The target is a nucleoside transporter from Enterobacterales.

Target sequence: MKEGIYTVVFESSQQSVGEGVVVINNGRVHGGDMAFTIRGIMKRPVMELEVHYYNRDIPSVLGMEEDYWLEMSYREAGEGRYVFSGHVKGHPERMLKACAVFLTPLLK

Starting minibinder sequence: SSAYDDYAALVKKYAKSGKGIASEARKFVKKHGITEKKAKELTDEYVKKNGISRAAAEKLFMLLLIIISQ

The two are predicted to dock like this:
């Protein structure tokens, strides 16, 4: 995945839609939205993403009440576009899909 | 209604609120048999014609990619 800053749209199996921003740098993902932070290492066939639910005033799109890990796979869906699919580790019925689109290169 | 008219209505709905947009987008994909290529074409056409509401159209396109990739 090209290093940079990405906008993200995501949808849960409960059909909640959210938006966020992530940074891809040195094979790592960092980012979040108004409720969560996300951290992980880009790898295939499955990556694990740590989700920290820091703003409990915003309901979880996945119905989770505590911090959790996502198991996610991804594919390229055009230049600078990636589609992710996965679920909460230990809860395969709590699925998440996302699309990330490149916005801005990183500073040198 | 045409695929473009339905697409444009979804963009306006997404710009106003995210409520129910995933369900409506799924109905749109099913009604018109929307592929990734068609979604891109509709997005490009909308951006050309409307100019100033690009963010909502780009977000809808990203949501459509999620739906179609299932």
């Amino acid at each position: 995945m090209k290093e940079g800053i990405y906008t993200v749209v995501f949808e849960s199996s409960q059909q909640s839609v959210g938006e966020g921003v992530v940074v891809i740098n040195n094979g790592r993902v960092h980012g979040g939205d108004m409720a969560f932070t996300i951290r992980g290492i880009m790898k295939r066939p499955v990556m694990e993403l740590e989700v920290h639910y820091y703003n409990r005033d915003i309901p979880s799109v996945l119905g989770m009440e505590e911090d959790y890990w996502l198991e996610m796979s991804y594919r390229e869906a055009g230049e600078g576009r990636y589609v992710f699919s996965g679920h909460v580790k230990g809860h395969p019925e709590r699925m998440l899909k996302a699309c990330a689109v490149f916005l801005t290169p990183l500073l040198k | 209604s045409s695929a473009y008219d339905d697409y444009a209505a979804l963009v306006k709905k997404y710009a106003k609120s995210g409520k129910g947009i995933a369900s409506e987008a799924r109905k749109f994909v099913k009604k018109h048999g929307i592929t990734e290529k068609k979604a891109k074409e509709l997005t490009d056409e909308y951006v050309k014609k409307n100019g100033i509401s690009r963010a909502a159209a780009e977000k809808l396109f990203m949501l459509l990619l999620i739906i179609i990739s299932q």

Every structure here is predicted, and every binding outcome is computed from those structures rather than measured.

## Variant 1: Y14R and I21L

Against the starting design, our first parent sequence, Y14R with I21L is predicted to give a poorer binder. In the parent, Tyr14 on helix 1 hydrogen-bonds to target Glu19, and Ile21 on helix 2 rests against target Val17. You might expect arginine to suit a glutamate, but the variant cannot be placed reliably on the target, and we cannot say which mutation is responsible. We keep the parent.

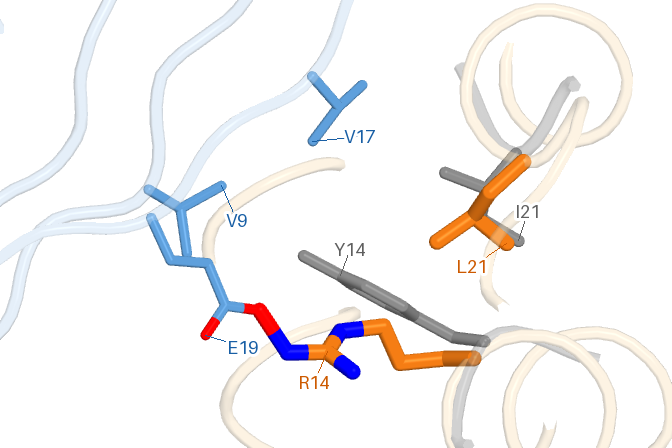
Y14R and I21L near target Val9, Val17 and Glu19, with old side chains in gray, new ones in orange and target residues in blue. In every panel, a dashed line is a polar contact in that particular model; the discussion ignores those that don't recur across predictions.

## Variant 2: A22L

It would seem that A22L lowers the predicted affinity. Ala22, on binder helix 2, sits against target Glu11. With leucine there, no dependable binding arrangement emerges, perhaps because the site has room only for something small. Alanine stays.

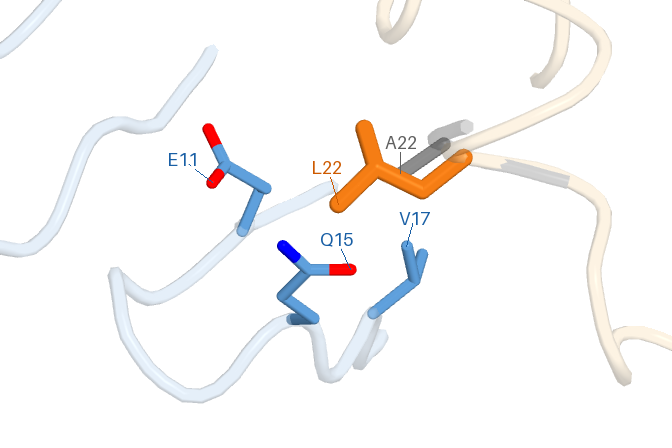
A22L beside target Glu11, Gln15 and Val17.

## Variant 3: A22L and Q70E

The prediction for A22L with Q70E is that they make the binder bind worse. Besides replacing the alanine next to target Glu11, this puts an acid at loop residue Gln70, which leans on target Lys97. Opposite charges could attract, but the complex is again uncertain, with no sign of a rescue. Neither mutation is kept.

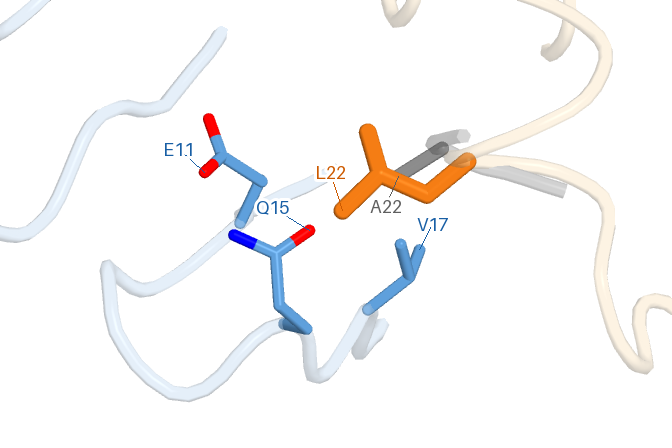
A22L in this double mutant, with target Glu11, Gln15 and Val17.

## Variant 4: A22K and L65S

A22K with L65S appears highly detrimental to modelled binding. Lysine brings a long, charged chain to the alanine's spot by target Glu11. Leu65, on binder helix 4, only grazes target Arg81, Val83 and Cys99, though serine might weaken the helix itself. Without a trustworthy structure, crowding and a weakened helix are both guesses, and we drop the pair.

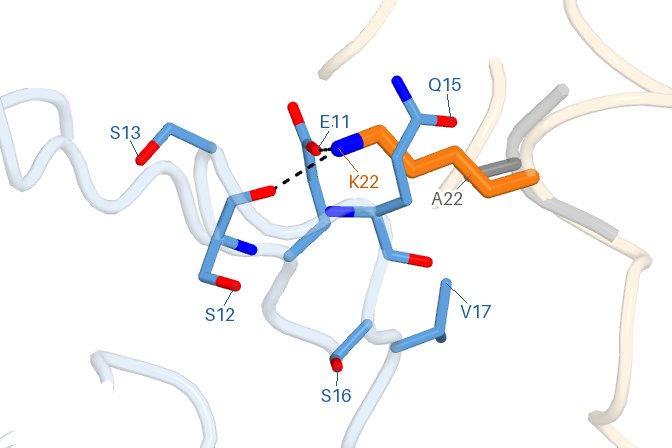
A22K among target Glu11, Ser12, Ser13, Gln15, Ser16 and Val17.

## Variant 5: R26M and I66T

Versus the parent sequence, R26M with I66T is expected to bind far worse. Binder Arg26 on helix 2 forms a salt bridge with target Glu11, while Ile66 on helix 4 covers target Val9, Lys97, Ala98 and Cys99. Methionine removes the charge, and threonine puts a hydroxyl where hydrocarbon was. Either could explain why the binder finds no convincing position, and we keep neither.

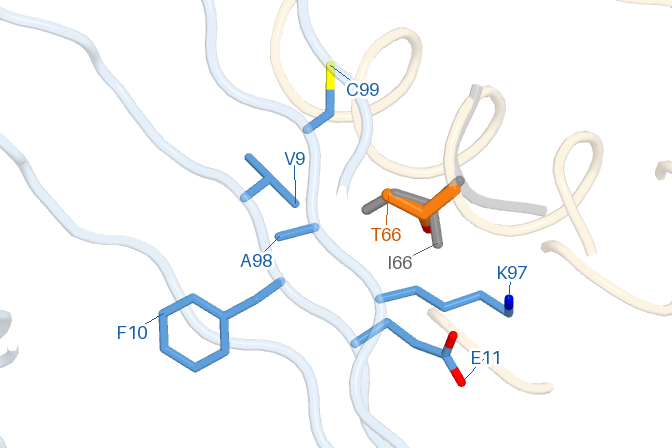
I66T facing target Val9, Phe10, Glu11, Lys97, Ala98 and Cys99.

## Variant 6: M62L

Against the parent sequence, M62L is predicted to leave us a poorer binder. Met62 on helix 4 spans two target strands, touching Thr7, Val8 and Val9 on one and Cys99, Ala100 and Val101 on the other. Leucine retains only Val9, Cys99 and Val101, so methionine's flexible reach probably matters. Elsewhere, binder Arg26 picks up target Gln15, and binder Glu36 loses its salt bridge to target Arg75. We stay with methionine.

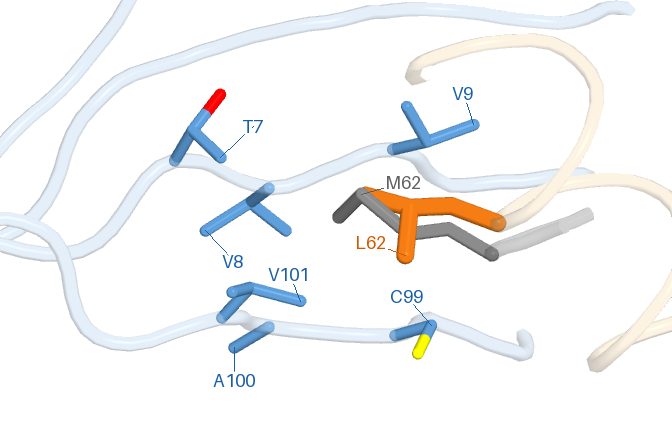
M62L over target Thr7 to Val9 and Cys99 to Val101.

## Variant 7: E36D

It would seem that E36D leaves predicted affinity about where it was. The shorter acid on helix 3 gives up the salt bridge to target Arg75, and binder Met62 slips off target Ala100. Apparently neither contact is essential here. The parent sequence remains unchanged.

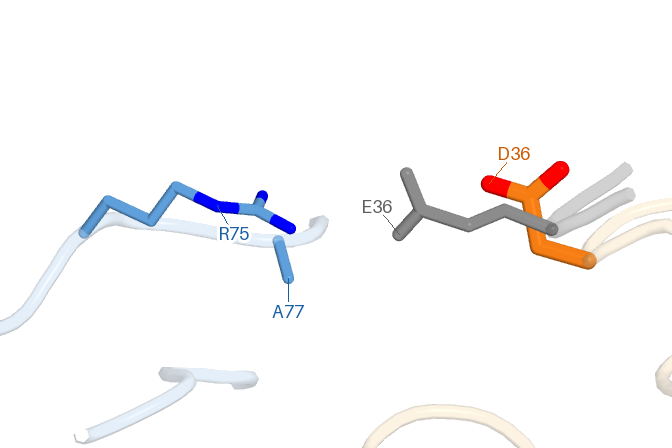
E36D near target Arg75 and Ala77.

## Variant 8: Y14F and Q70E

For Y14F with Q70E, the computed verdict is worse binding. Phenylalanine lacks the hydroxyl that tyrosine can offer target Glu19, and glutamate changes the charge next to target Lys97. Losing the hydrogen bond is a plausible cause, but the mutations come together and the modelled complex is unreliable. Both are set aside.

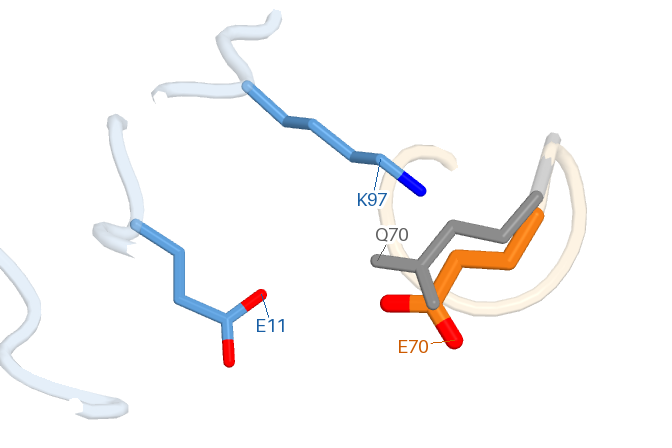
Q70E with target Glu11 and Lys97.

## Variant 9: I21A and R26K

I21A with R26K appears detrimental to predicted binding. On helix 2, alanine trims away most of the side chain that meets target Val17. Lysine keeps the positive charge facing target Glu11, but lacks arginine's forked hydrogen-bonding group. The binder's placement is too doubtful to show which contacts survive, and we return to the parent.

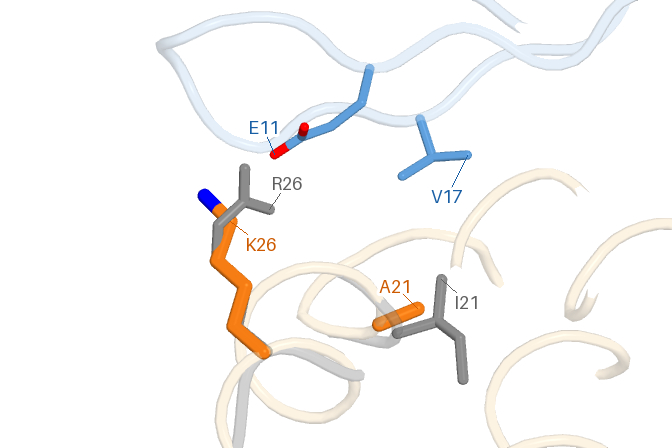
R26K and I21A opposite target Glu11 and Val17.

## Variant 10: G18L and K40E

Versus the parent sequence, G18L with K40E is predicted to bind far better. The binder's loop glycine has no lasting contact, whereas leucine lies across target Val17, Gly18 and Glu19. A glycine in a target strand leaves space that a hydrophobic side chain can fill.

Position 40 on helix 3 only brushes target Arg81 before and after, although reversing its charge may ease repulsion, and binder Leu65 now settles against that arginine. Leu18 looks the likelier contributor, but we never see it introduced alone. Both mutations enter the new parent sequence.

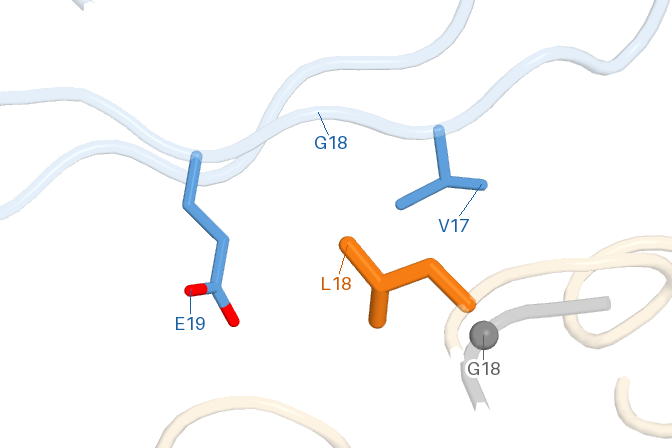
G18L alongside target Val17, Gly18 and Glu19.

## Variant 11: S53N

Against this new parent sequence, S53N is predicted to make a better binder. Neither serine nor asparagine at this loop position touches the target consistently, so contacts do not explain the gain. An effect on loop shape is possible. We carry Asn53 forward.

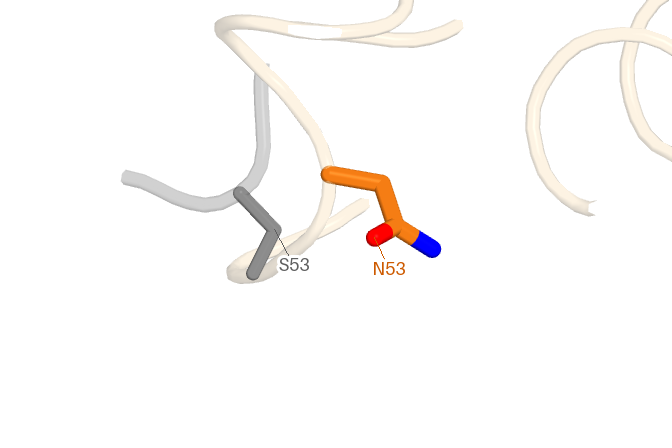
S53N, with no target residue close enough to be drawn.

## Variant 12: L63K

It would seem that L63K leaves computed affinity much lower. Leu63 on helix 4 presses against target Val17, and lysine holds no stable contact in its place. Binder Ile21 also loses Val17, while binder Tyr14 and Leu18 lose their packing against target Glu19. A charge in this hydrophobic cluster probably unsettles its neighbours, and we retain leucine.

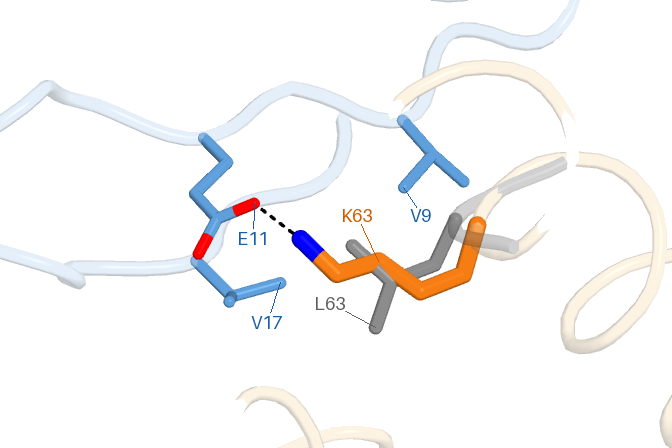
L63K near target Val9, Glu11 and Val17.

## Variant 13: R26E and M62L

The prediction for R26E with M62L is weaker binding. Binder position 26 trades its salt bridge with target Glu11 for a hydrogen bond to target Gln15, and now carries the same charge as its former partner. Leu62 again misses target Thr7, Val8 and Ala100, and binder Glu36 again parts from target Arg75. Since M62L is already unfavorable alone, we cannot tell what R26E adds. The parent stands.

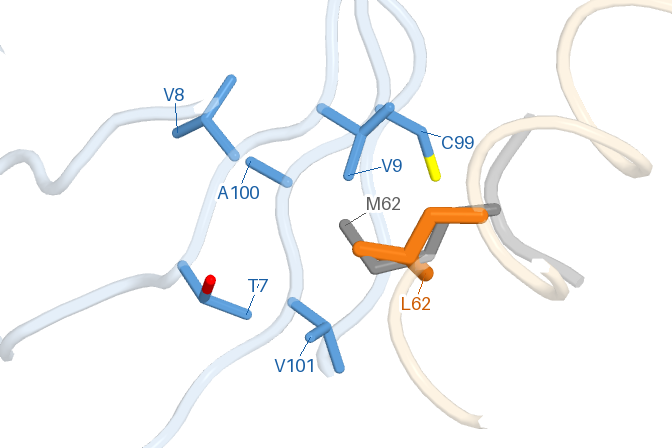
M62L in this double mutant, against target Thr7 to Val9 and Cys99 to Val101.

## Variant 14: M62N and Q70N

M62N with Q70N appears severely detrimental to modelled binding. Binder Asn62 hydrogen-bonds to target Arg81 but keeps only Cys99 from methionine's broad footprint. Binder Asn70 replaces packing against target Lys97 with a hydrogen bond, and binder Ile66 leaves target Val9 while gaining Phe10 and Val83. The new hydrogen bonds seemingly cannot repay the lost nonpolar packing. We discard both mutations.

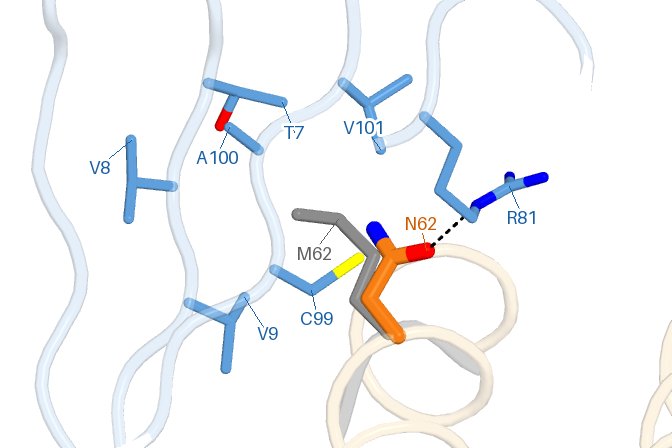
M62N with target Thr7 to Val9, Arg81 and Cys99 to Val101.

## Variant 15: I68L and S69D

Versus the parent sequence, I68L with S69D is expected to bind better. Both sit on helix 4, where position 68 stays out of regular contact with either side chain. Ser69 merely skims target Arg75, Val83 and Lys97. Aspartate engages them, with a salt bridge to Arg75, packing against Val83 and a backbone hydrogen bond with Lys97.

In exchange, binder Glu36 releases Arg75 and binder Gln70 releases Lys97. An acid between these basic residues probably explains the gain, though Leu68 could help indirectly. Both join the parent sequence.

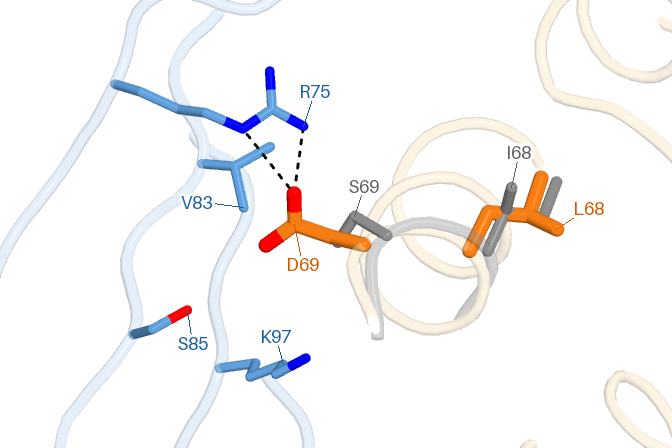
S69D and I68L with target Arg75, Val83, Ser85 and Lys97.

## Variant 16: K59F and I66V

Against the parent sequence, K59F with I66V is predicted to leave a much poorer binder. Lys59 on helix 4 lies along target Val9 and Glu19 and forms a salt bridge with the latter. Phenylalanine keeps that packing and adds target Thr7, but cannot pair with the charge. The smaller Val66 loses target Val9 and Phe10, and binder Leu18 loses target Gly18. Both mutations may contribute, and neither is kept.

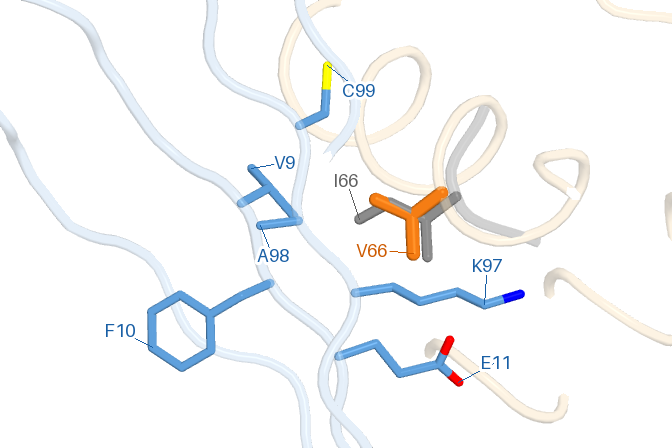
I66V facing target Val9, Phe10, Glu11, Lys97, Ala98 and Cys99.

## What the predictions favor

The best design overall comes from variant 15. It carries G18L, K40E, S53N, I68L and S69D, and is predicted to bind far better than the start, with a confidently modelled interface.

Final sequence: SSAYDDYAALVKKYAKSLKGIASEARKFVKKHGITEKKAEELTDEYVKKNGINRAAAEKLFMLLLIILDQ

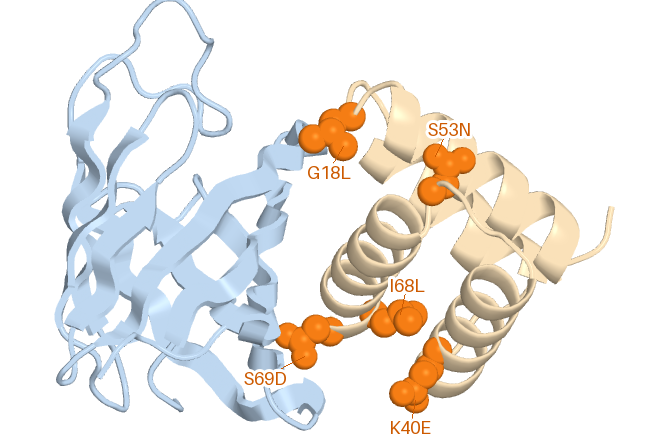
The whole final complex, with the target in pale blue, the binder in pale orange and side chains that differ from the start as orange spheres.

So what does this target want? The predictions favor hydrophobic coverage of its strands, chiefly from binder helix 4: a long, flexible methionine at 62 and an isoleucine at 66, both over target Val9 and Cys99. Next to them, binder Leu18, Ile21 and Leu63 gather around target Val17, and binder Leu65 rests on target Arg81.

Around that center, they favor matched polar partners: binder Tyr14 and Lys59 for target Glu19, binder Arg26 for target Glu11, and binder Asp69 for target Arg75. Several of these preferences rest on paired mutations, so hold them more loosely than those for Ala22, Met62 and Leu63.

Finally, the predictions argue against bulk at binder position 22, a shorter side chain at 62, a positive charge at 63 and, more tentatively, a smaller residue at 66. They favor keeping the central packing intact and adding contacts at its edges.